A nanobody against a Bradyrhizobium DNA polymerase

One glutamate, set in a strand of the target, takes hydrogen bonds from five consecutive residues of the starting nanobody's CDR2 loop. The target is a DNA-directed DNA polymerase from Bradyrhizobium, possibly a single domain of it. Every structure here is computed, as is every judgment that binding rises, falls or holds; nothing is measured.

Target sequence: MDYRFDPEQDYVVVDIETTGAWSSGDRITEIGAVKVRNHQVVDEWHSLVNPQRPIPAKIVELTGITNQMVRDAPVFHEIADSFMAFMGDGIFVGHKRELRLRLSVVRV

Starting nanobody: QVQLVESGGGLVQAGGSLRLSCAASGFTSNLYRMYWYRQAPGKEREWVAAISRLGRTTEYADSVKGRFTISRDNAKNTVYLQMNSLKPEDTAVYYCYVRDGGGYWGQGTQVTVSA

Backbone model:
């Protein structure tokens, strides 16, 4: 693990929740992110996301994200530009490699 | 070890107010998303409100919008649910919930709203 830290560089720590189906069929249901600069949280961004499919009951139980919660939420393409603007020139930091791969398809 | 403790529940007449607290401890960071859920007798647990890590974003179930307000004090590692204009339908056990690598539930606090 590289512990060197550029105090002038933004790092954006991102986590997501999904419908939990196949990795190729998974849909995002929630994105949360915090921006860190010089060891301080300086901003945050968050959205629920309408996955445009039912969330399986098992996933509702595991995550607490219900179909009611996401029904009126924006679909992914409606928030993608806002998320990429929040990212700016920040370095993406994810909790899991699989989550970073899913976000890597977001266009700038 | 992670611990979530709800407090502030009780018996109140319809139209009254209560403020619930959820104190969190044992997390490696005090930056976590917090959710309130409730469960009435014989019903499934339902989501009530959510608040982002810094408190800048809040969300509410339709049944409580305009009456309930979620807030947080990160210095005290505590999230609040201000409940106004209470109705008998709000009677439930209220739980706080945190996702931070895993899911953590509090033990719940009873809210009873009498007609």
């Amino acid at each position: 693990m590289d512990y060197r830290f550029d105090p002038e560089q933004d790092y954006v720590v991102v986590d997501i929740e999904t419908t939990g189906a196949w990795s190729s069929g998974d849909r995002i249901t929630e994105i949360g992110a915090v921006k860190v600069r010089n060891h301080q949280v300086v901003d945050e961004w968050h959205s629920l996301v309408n996955p445009q499919r039912p969330i399986p009951a098992k996933i509702v139980e595991l995550t607490g994200i219900t179909n009611q919660m996401v029904r009126d939420a924006p679909v992914f393409h409606e928030i993608a530009d806002s998320f990429m603007a929040f990212m700016g020139d920040g370095i993406f930091v994810g909790h899991k490699r699989e989550l970073r791969l899913r976000l890597s398809v977001v266009r700038v | 070890q992670v611990q979530l403790v709800e407090s502030g529940g009780g018996l109140v007449q319809a139209g009254g107010s209560l403020r619930l607290s959820c104190a969190a401890s044992g997390f490696t960071s005090n930056l976590y998303r917090m959710y309130w859920y409730r469960q009435a007798p014989g019903k499934e647990r339902e989501w009530v409100a959510a608040i982002s890590r810094l408190g800048r974003t809040t969300e509410y179930a339709d049944s409580v919008k305009g009456r309930f307000t979620i807030s947080r004090d990160n210095a005290k590692n505590t999230v609040y649910l201000q409940m106004n204009s209470l109705k008998p339908e709000d009677t439930a056990v209220y739980y706080c919930y945190v996702r931070d690598g895993g899911g953590y539930w509090g033990q719940g606090t009873q809210v009873t709203v009498s007609a």

Numbering runs sequentially along each chain, without an antibody scheme. The glutamate is the target's Glu44, and its neighbors Asp15, Glu17, Glu30 and Asp43 make the site strongly acidic. Each round alters the template, the best design so far. Substituted residues always belong to the binder, and the partners they contact belong to the target.

The first round is Tyr35→Ala + Arg99→Ala. Tyr35, in CDR1, hydrogen-bonds to Glu30. Arg99, in CDR3, forms salt bridges with Glu17 and Glu30, lies against Thr63 and Ile65, and hydrogen-bonds to the Thr63 backbone. The pair is predicted to make for a worse binder and is dropped. No reliable pose emerges. Losing two partners of Glu30 is a plausible cause, though their shares cannot be separated.

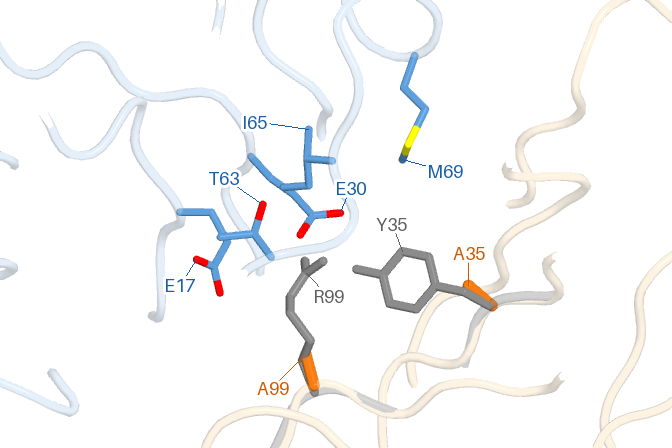
Tyr35→Ala + Arg99→Ala overlaid on the template's pose, with old side chains gray, new ones orange, and target residues including Glu17, Glu30 and Thr63 blue. In every panel, a dashed line is a polar contact in that particular model; only those that persist from model to model count as bonds in the text.

Next comes Tyr35→His + Arg53→Gly. Besides the Tyr35 bond to Glu30, this involves CDR2, where Arg53 pairs with Asp15 and bonds to Glu44 through its backbone. The calculation flags a loss of affinity, and the template stands. The variant cannot be placed with confidence, and either substitution could be responsible.

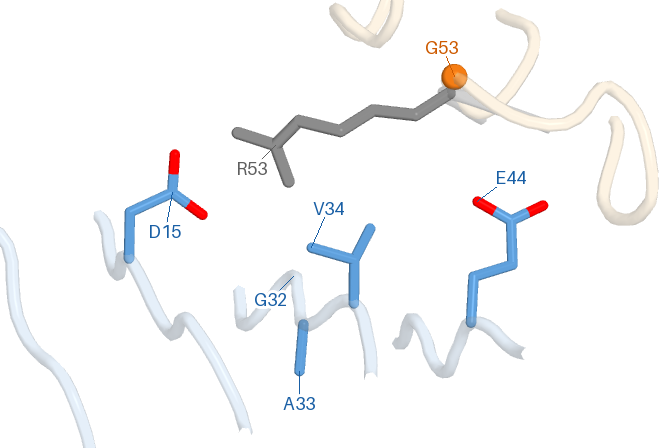
Arg53→Gly overlaid on the template's pose, near target Asp15, Val34 and Glu44.

Tyr35→His is then tried alone, replacing the phenol that bonds to Glu30. This is probably a worse binder, by the model's account, and is set aside. Its pose is uncertain. Histidine can donate a hydrogen bond, but it is shorter than tyrosine and may not reach the carboxylate.

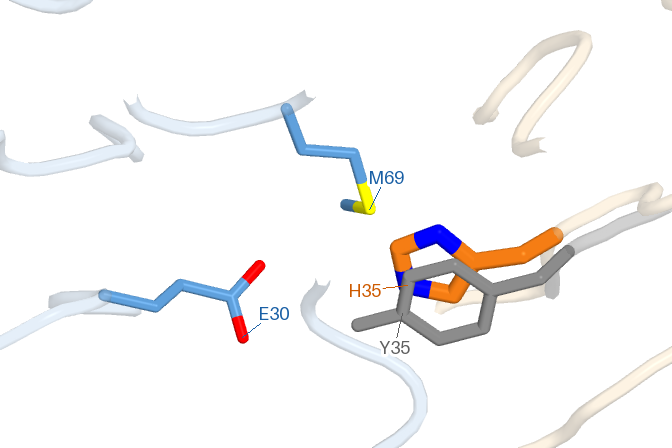
Tyr35→His with target Glu30 and Met69.

Leu54→Asn changes a CDR2 residue that rests against Val41, Asp43 and Glu44 and makes a backbone bond to Glu44. With asparagine in place, the modelled binder appears to underperform the template, so leucine stays. No dependable complex is found. A polar amide is presumably a poor replacement for hydrocarbon beside Val41.

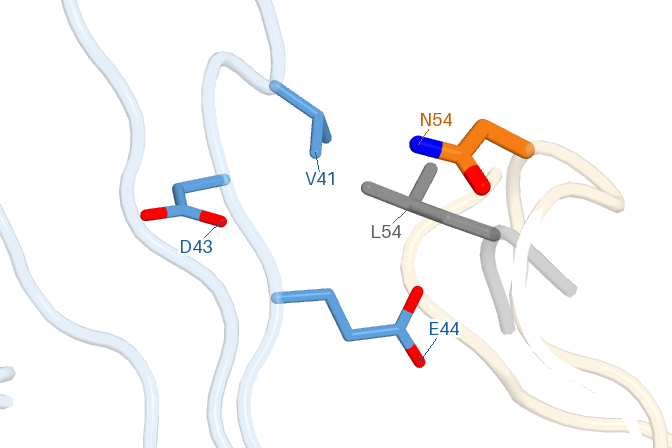
Leu54→Asn with target Val41, Asp43 and Glu44.

Tyr35→His + Arg99→Lys alters two partners of Glu30, the second of which also engages Glu17, Thr63 and Ile65. The combination is expected to make for a worse binder and is not kept. The pose is unresolved. Lysine preserves the charge with fewer hydrogen-bond donors, but the histidine already scores poorly alone, so little can be concluded about lysine.

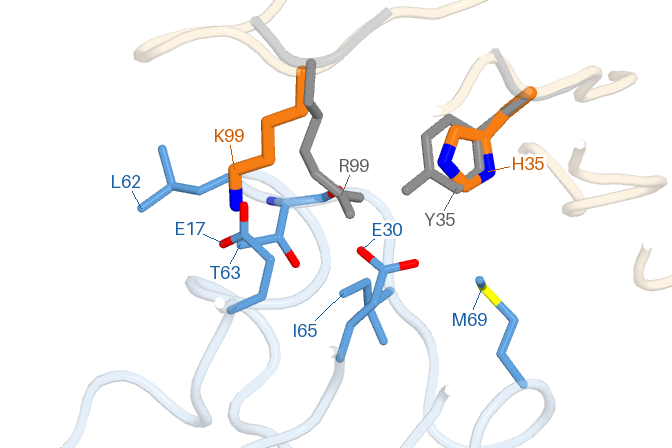
Tyr35→His + Arg99→Lys overlaid on the template's pose, near target Glu17, Glu30 and Thr63.

Thr57→Ile replaces a CDR2 residue that only grazes Glu44 and His46. The prediction signals a large gain in affinity, and this variant becomes the template. Ile57 lies against Glu44, Trp45 and His46. Isoleucine keeps threonine's β-branching while offering more nonpolar surface, which likely turns a loose approach to the strand into a close fit.

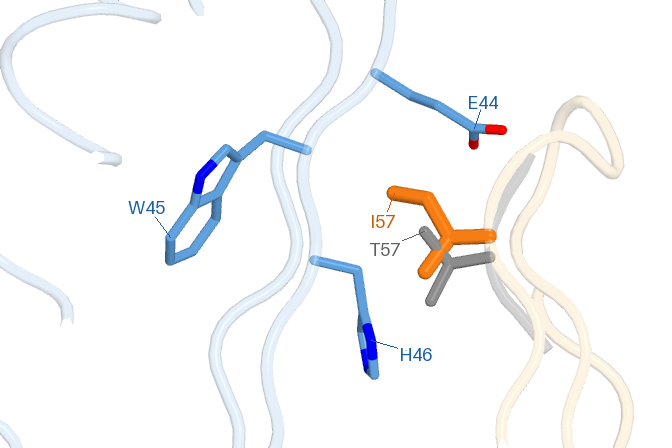
Thr57→Ile with target Glu44, Trp45 and His46.

Arg99→Thr exchanges the arginine that bridges Glu17 and Glu30 and contacts Thr63 and Ile65. The computed verdict is a much worse binder, and arginine is retained. The model offers no trustworthy pose. A short, neutral side chain probably can neither reach the two carboxylates nor offset their charge.

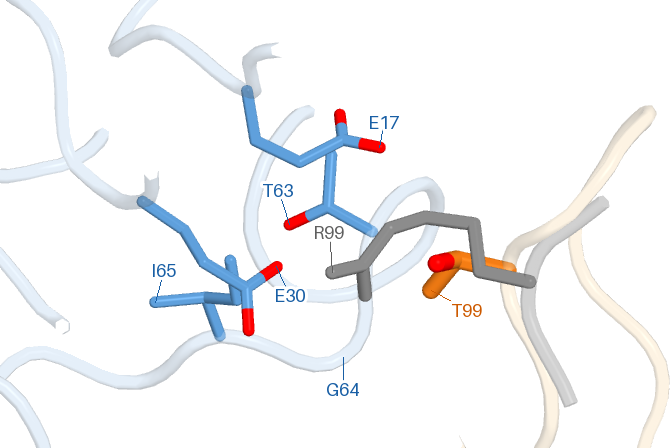
Arg99→Thr with target Glu17, Glu30, Thr63 and Ile65.

In Arg33→Ser + Ser52→Gln, the CDR1 arginine now pairs with Asp15 and Glu30 and leans on His46, while the CDR2 serine hydrogen-bonds to Glu44. With both in place, the binder is predicted to fall far short of the template and is discarded. No convincing pose results. Salt bridges vanish at one position and bulk arrives at the other, and this round cannot tell which matters.

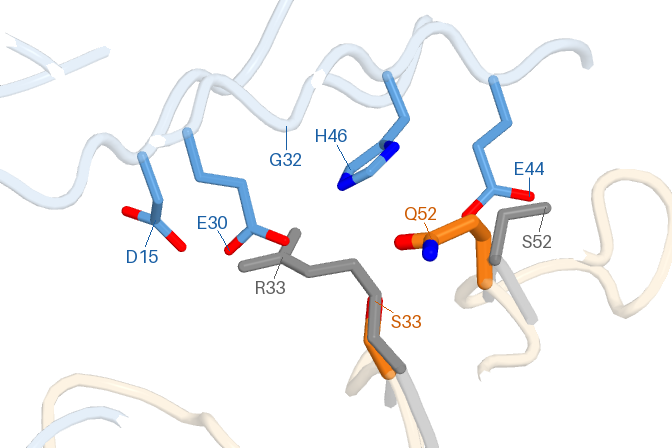
Arg33→Ser + Ser52→Gln with target Asp15, Glu30, Glu44 and His46.

Leu31→Trp enlarges a CDR1 residue that touches Val41. Against this target it is predicted to make for a weaker binder, and leucine remains. Trp31 finds no lasting contact. The binder's Ser52 gains packing against Glu44, but its Tyr35 loses Met69, Tyr97 loses packing against Gly64, and Arg53 loses its salt bridge to Asp15. Such scattered changes suggest that the indole shifts the binder's seating.

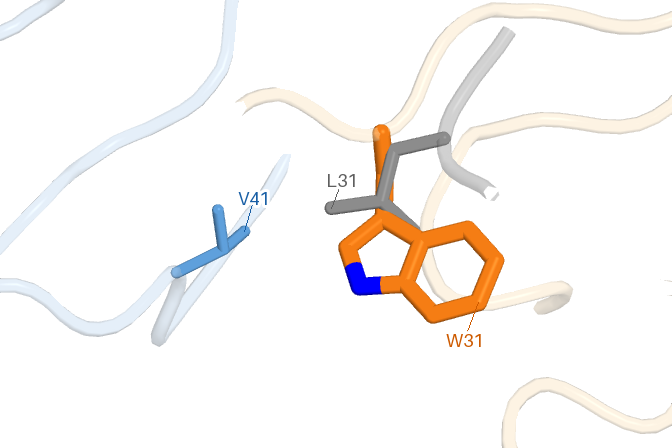
Leu31→Trp with target Val41.

Ser52→Arg replaces the small residue that hydrogen-bonds to Glu44. The calculation warns of a large loss of affinity, so the template is unchanged. The variant has no well-defined pose. Positive charge might seem suited to an acidic site, but this position probably has little room, which would also fit the result with glutamine.

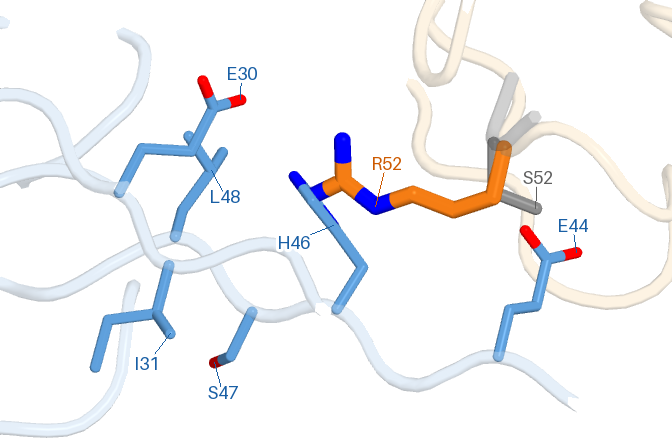
Ser52→Arg overlaid on the template's pose, near target Glu30, Glu44 and His46.

Arg99→Leu puts hydrocarbon where arginine meets Glu17, Glu30, Thr63 and Ile65. The model rates this a much poorer binder, and it is passed over. Its placement is unreliable. Leucine could in principle pack against Ile65, but like threonine it offers the carboxylates no charge, suggesting that packing alone is insufficient here.

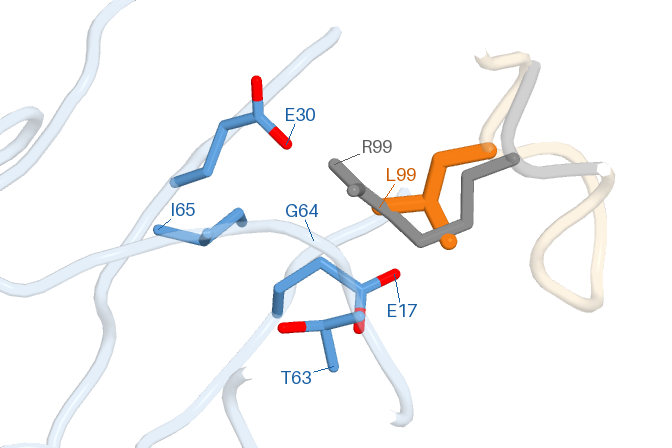
Arg99→Leu with target Glu17, Glu30, Thr63 and Ile65.

Arg53→Tyr replaces the side chain paired with Asp15, at a position whose backbone bonds to Glu44. With tyrosine in place, the modelled binder appears to match the template, which is retained. Tyr53 keeps the backbone bond and settles against Val41, while the binder's Leu31 loses contact with that valine. Either the new packing offsets the losses or the salt bridge contributes little.

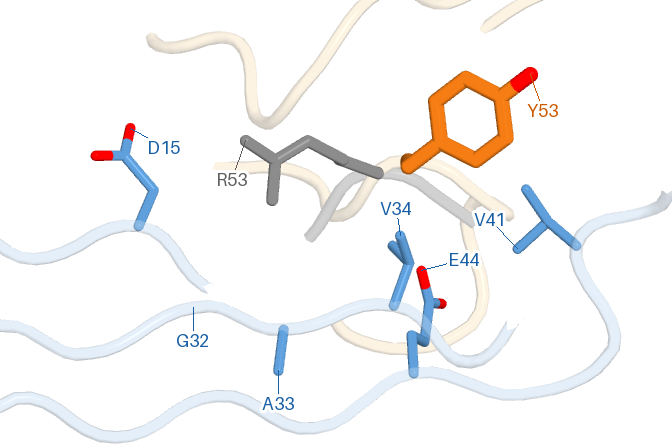
Arg53→Tyr with target Asp15, Val34, Val41 and Glu44.

Leu54→Pro acts on the residue that covers Val41, Asp43 and Glu44 and bonds to Glu44 through its main chain. It is expected to make for a far worse binder and is rejected. No credible pose is obtained. Proline lacks an amide hydrogen and restricts the backbone, so it may disrupt the bonding to Glu44 as well as removing leucine's packing.

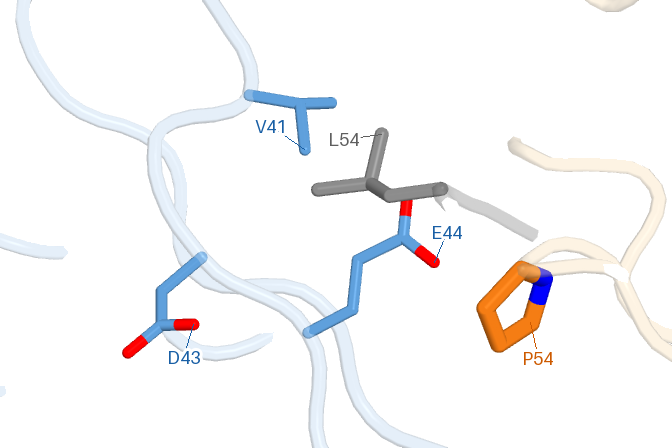
Leu54→Pro with target Val41, Asp43 and Glu44.

Arg56→Lys + Gly103→Pro spans two loops. Arg56, in CDR2, pairs with Asp43 and hydrogen-bonds to the Val42 backbone and, through its own backbone, to Glu44; Gly103, in CDR3, has no persistent contact. The prediction flags a gain in affinity, and both substitutions enter the template. Lys56 gives up the Val42 bond, keeps the other two interactions and lies against Glu44. Pro103 makes no stable contact, while the binder's framework Trp47 gains one with Leu48. Lysine may fit better, or proline may stiffen CDR3; neither is tested alone.

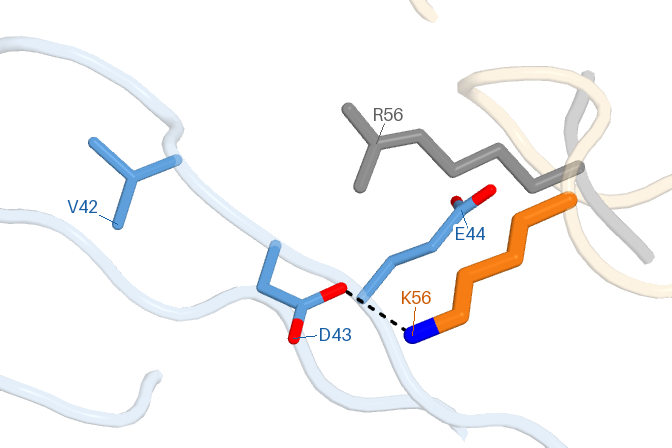
Arg56→Lys with target Val42, Asp43 and Glu44.

Gly55→Leu adds a side chain to a CDR2 residue whose backbone bonds to Glu44. By the calculation this is a much worse binder, and glycine stays. The pose cannot be pinned down. The loop may need a backbone conformation that glycine adopts easily, or there may be no space for leucine.

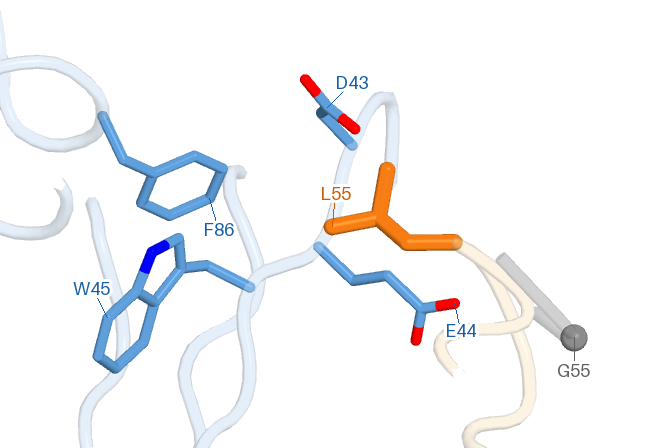
Gly55→Leu overlaid on the template's pose, near target Asp43, Glu44 and Trp45.

Leu54→Phe substitutes an aromatic ring for the leucine against Val41, Asp43 and Glu44. With it in place, the binder is predicted to underperform the template and is not adopted. Phe54 keeps the backbone bond and the packing against Val41 and Glu44 but loses Asp43. Nonpolar character seems to preserve the pose, while the flat ring fits less well than branched leucine.

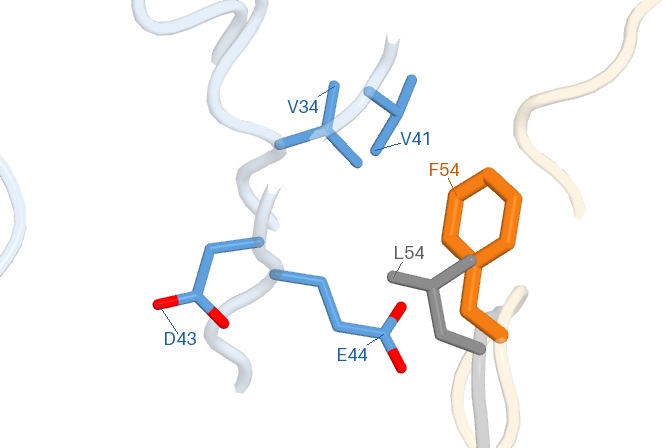
Leu54→Phe with target Val34, Val41, Asp43 and Glu44.

Arg53→Asn + Tyr97→Ile follows. In this template Arg53 contributes its backbone bond to Glu44, while Tyr97, in CDR3, bonds to the Thr63 backbone and rests on Thr63 and Gly64. The pair is computed to make for a far worse binder and is dropped. Asn53 keeps the backbone bond and touches Val34, but Ile97 only brushes Gly64. The binder's Arg99 loses packing against Glu17, and its Pro103 meets Leu62. The lost tyrosine contacts are a plausible cause, although asparagine may share responsibility.

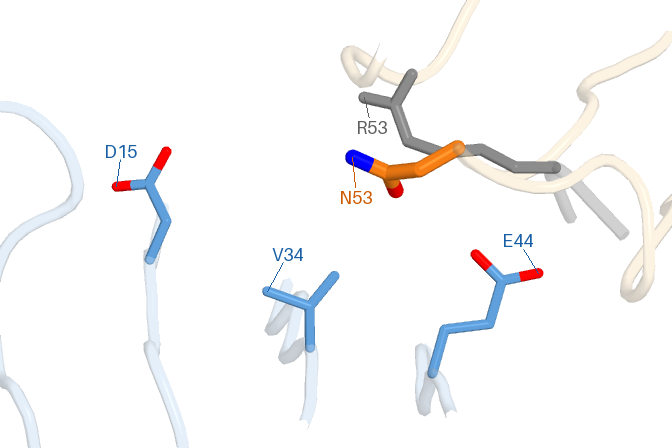
Arg53→Asn with target Asp15, Val34 and Glu44.

Arg33→Val replaces the arginine that forms salt bridges with Asp15 and Glu30 and lies against His46. The model points to a gain in affinity, and the variant becomes the template. Val33 makes only glancing contact with His46, so the contacts do not explain the result. The salt bridges appear dispensable, which makes the lost arginine a less likely explanation for the earlier Arg33→Ser + Ser52→Gln outcome.

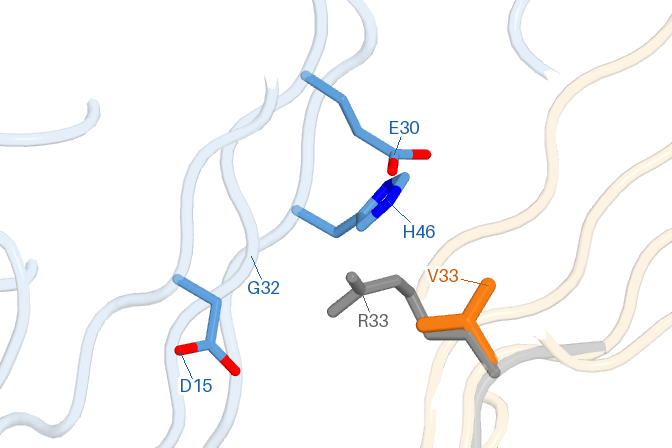
Arg33→Val with target Asp15, Glu30 and His46.

Leu54→Glu introduces a carboxylate where leucine meets Val41, Asp43 and Glu44. This is predicted to be a much worse binder, and leucine is kept. No secure pose is found. The substitution gives up nonpolar packing and brings negative charge beside two acids, which probably repel it.

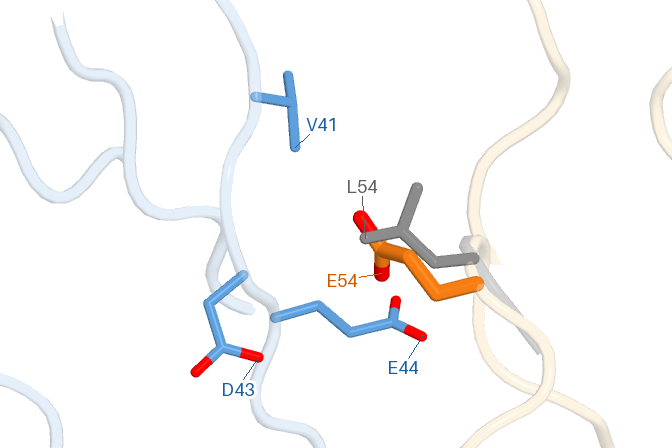
Leu54→Glu overlaid on the template's pose, near target Val41, Asp43 and Glu44.

The best design overall carries Arg33→Val + Arg56→Lys + Thr57→Ile + Gly103→Pro. It is predicted to bind far better than the starting nanobody, and its interface is modelled with confidence.

Final nanobody: QVQLVESGGGLVQAGGSLRLSCAASGFTSNLYVMYWYRQAPGKEREWVAAISRLGKITEYADSVKGRFTISRDNAKNTVYLQMNSLKPEDTAVYYCYVRDGGPYWGQGTQVTVSA

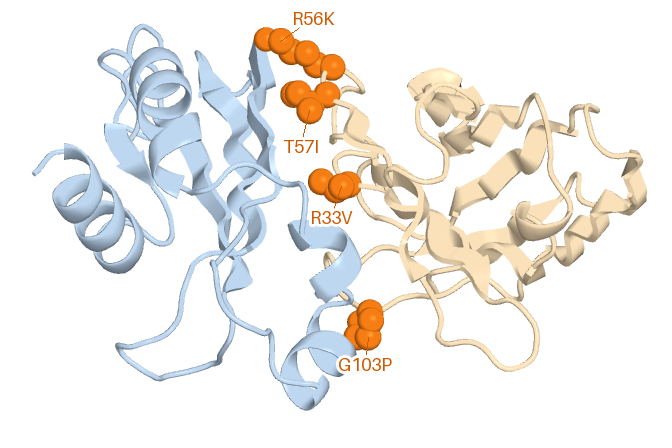
The whole final complex, with the target pale blue, the binder pale orange and the side chains that differ from the start as orange spheres.

The predictions favor a binder whose CDR2 closely follows the target strand around Glu44. That means a small hydrogen-bonding serine at binder position 52, leucine at 54 beside Val41, glycine at 55, a cation at 56 for Asp43, and nonpolar isoleucine at 57 against Glu44, Trp45 and His46. Position 53 accepts arginine or tyrosine, both of which keep its backbone bond.

At the target's Glu17 and Glu30, the predictions favor long side chains with polar tips: the binder's Arg99 for both acids and Tyr35 for Glu30. Tyr97 against the target's Thr63 and Gly64 also seems worth keeping, though it is never varied alone. The binder's framework Tyr37 and Trp47 add contacts with Gly64 and Met69 respectively, but go untested.

The models disfavor long side chains at binder position 52, leucine at 55, tryptophan at 31, histidine at 35, neutral residues at 99, and polar, acidic, aromatic or proline replacements at 54. Nor do they reward positive charge everywhere on this acidic surface: arginine is favored at 99, but valine is preferred to it at 33.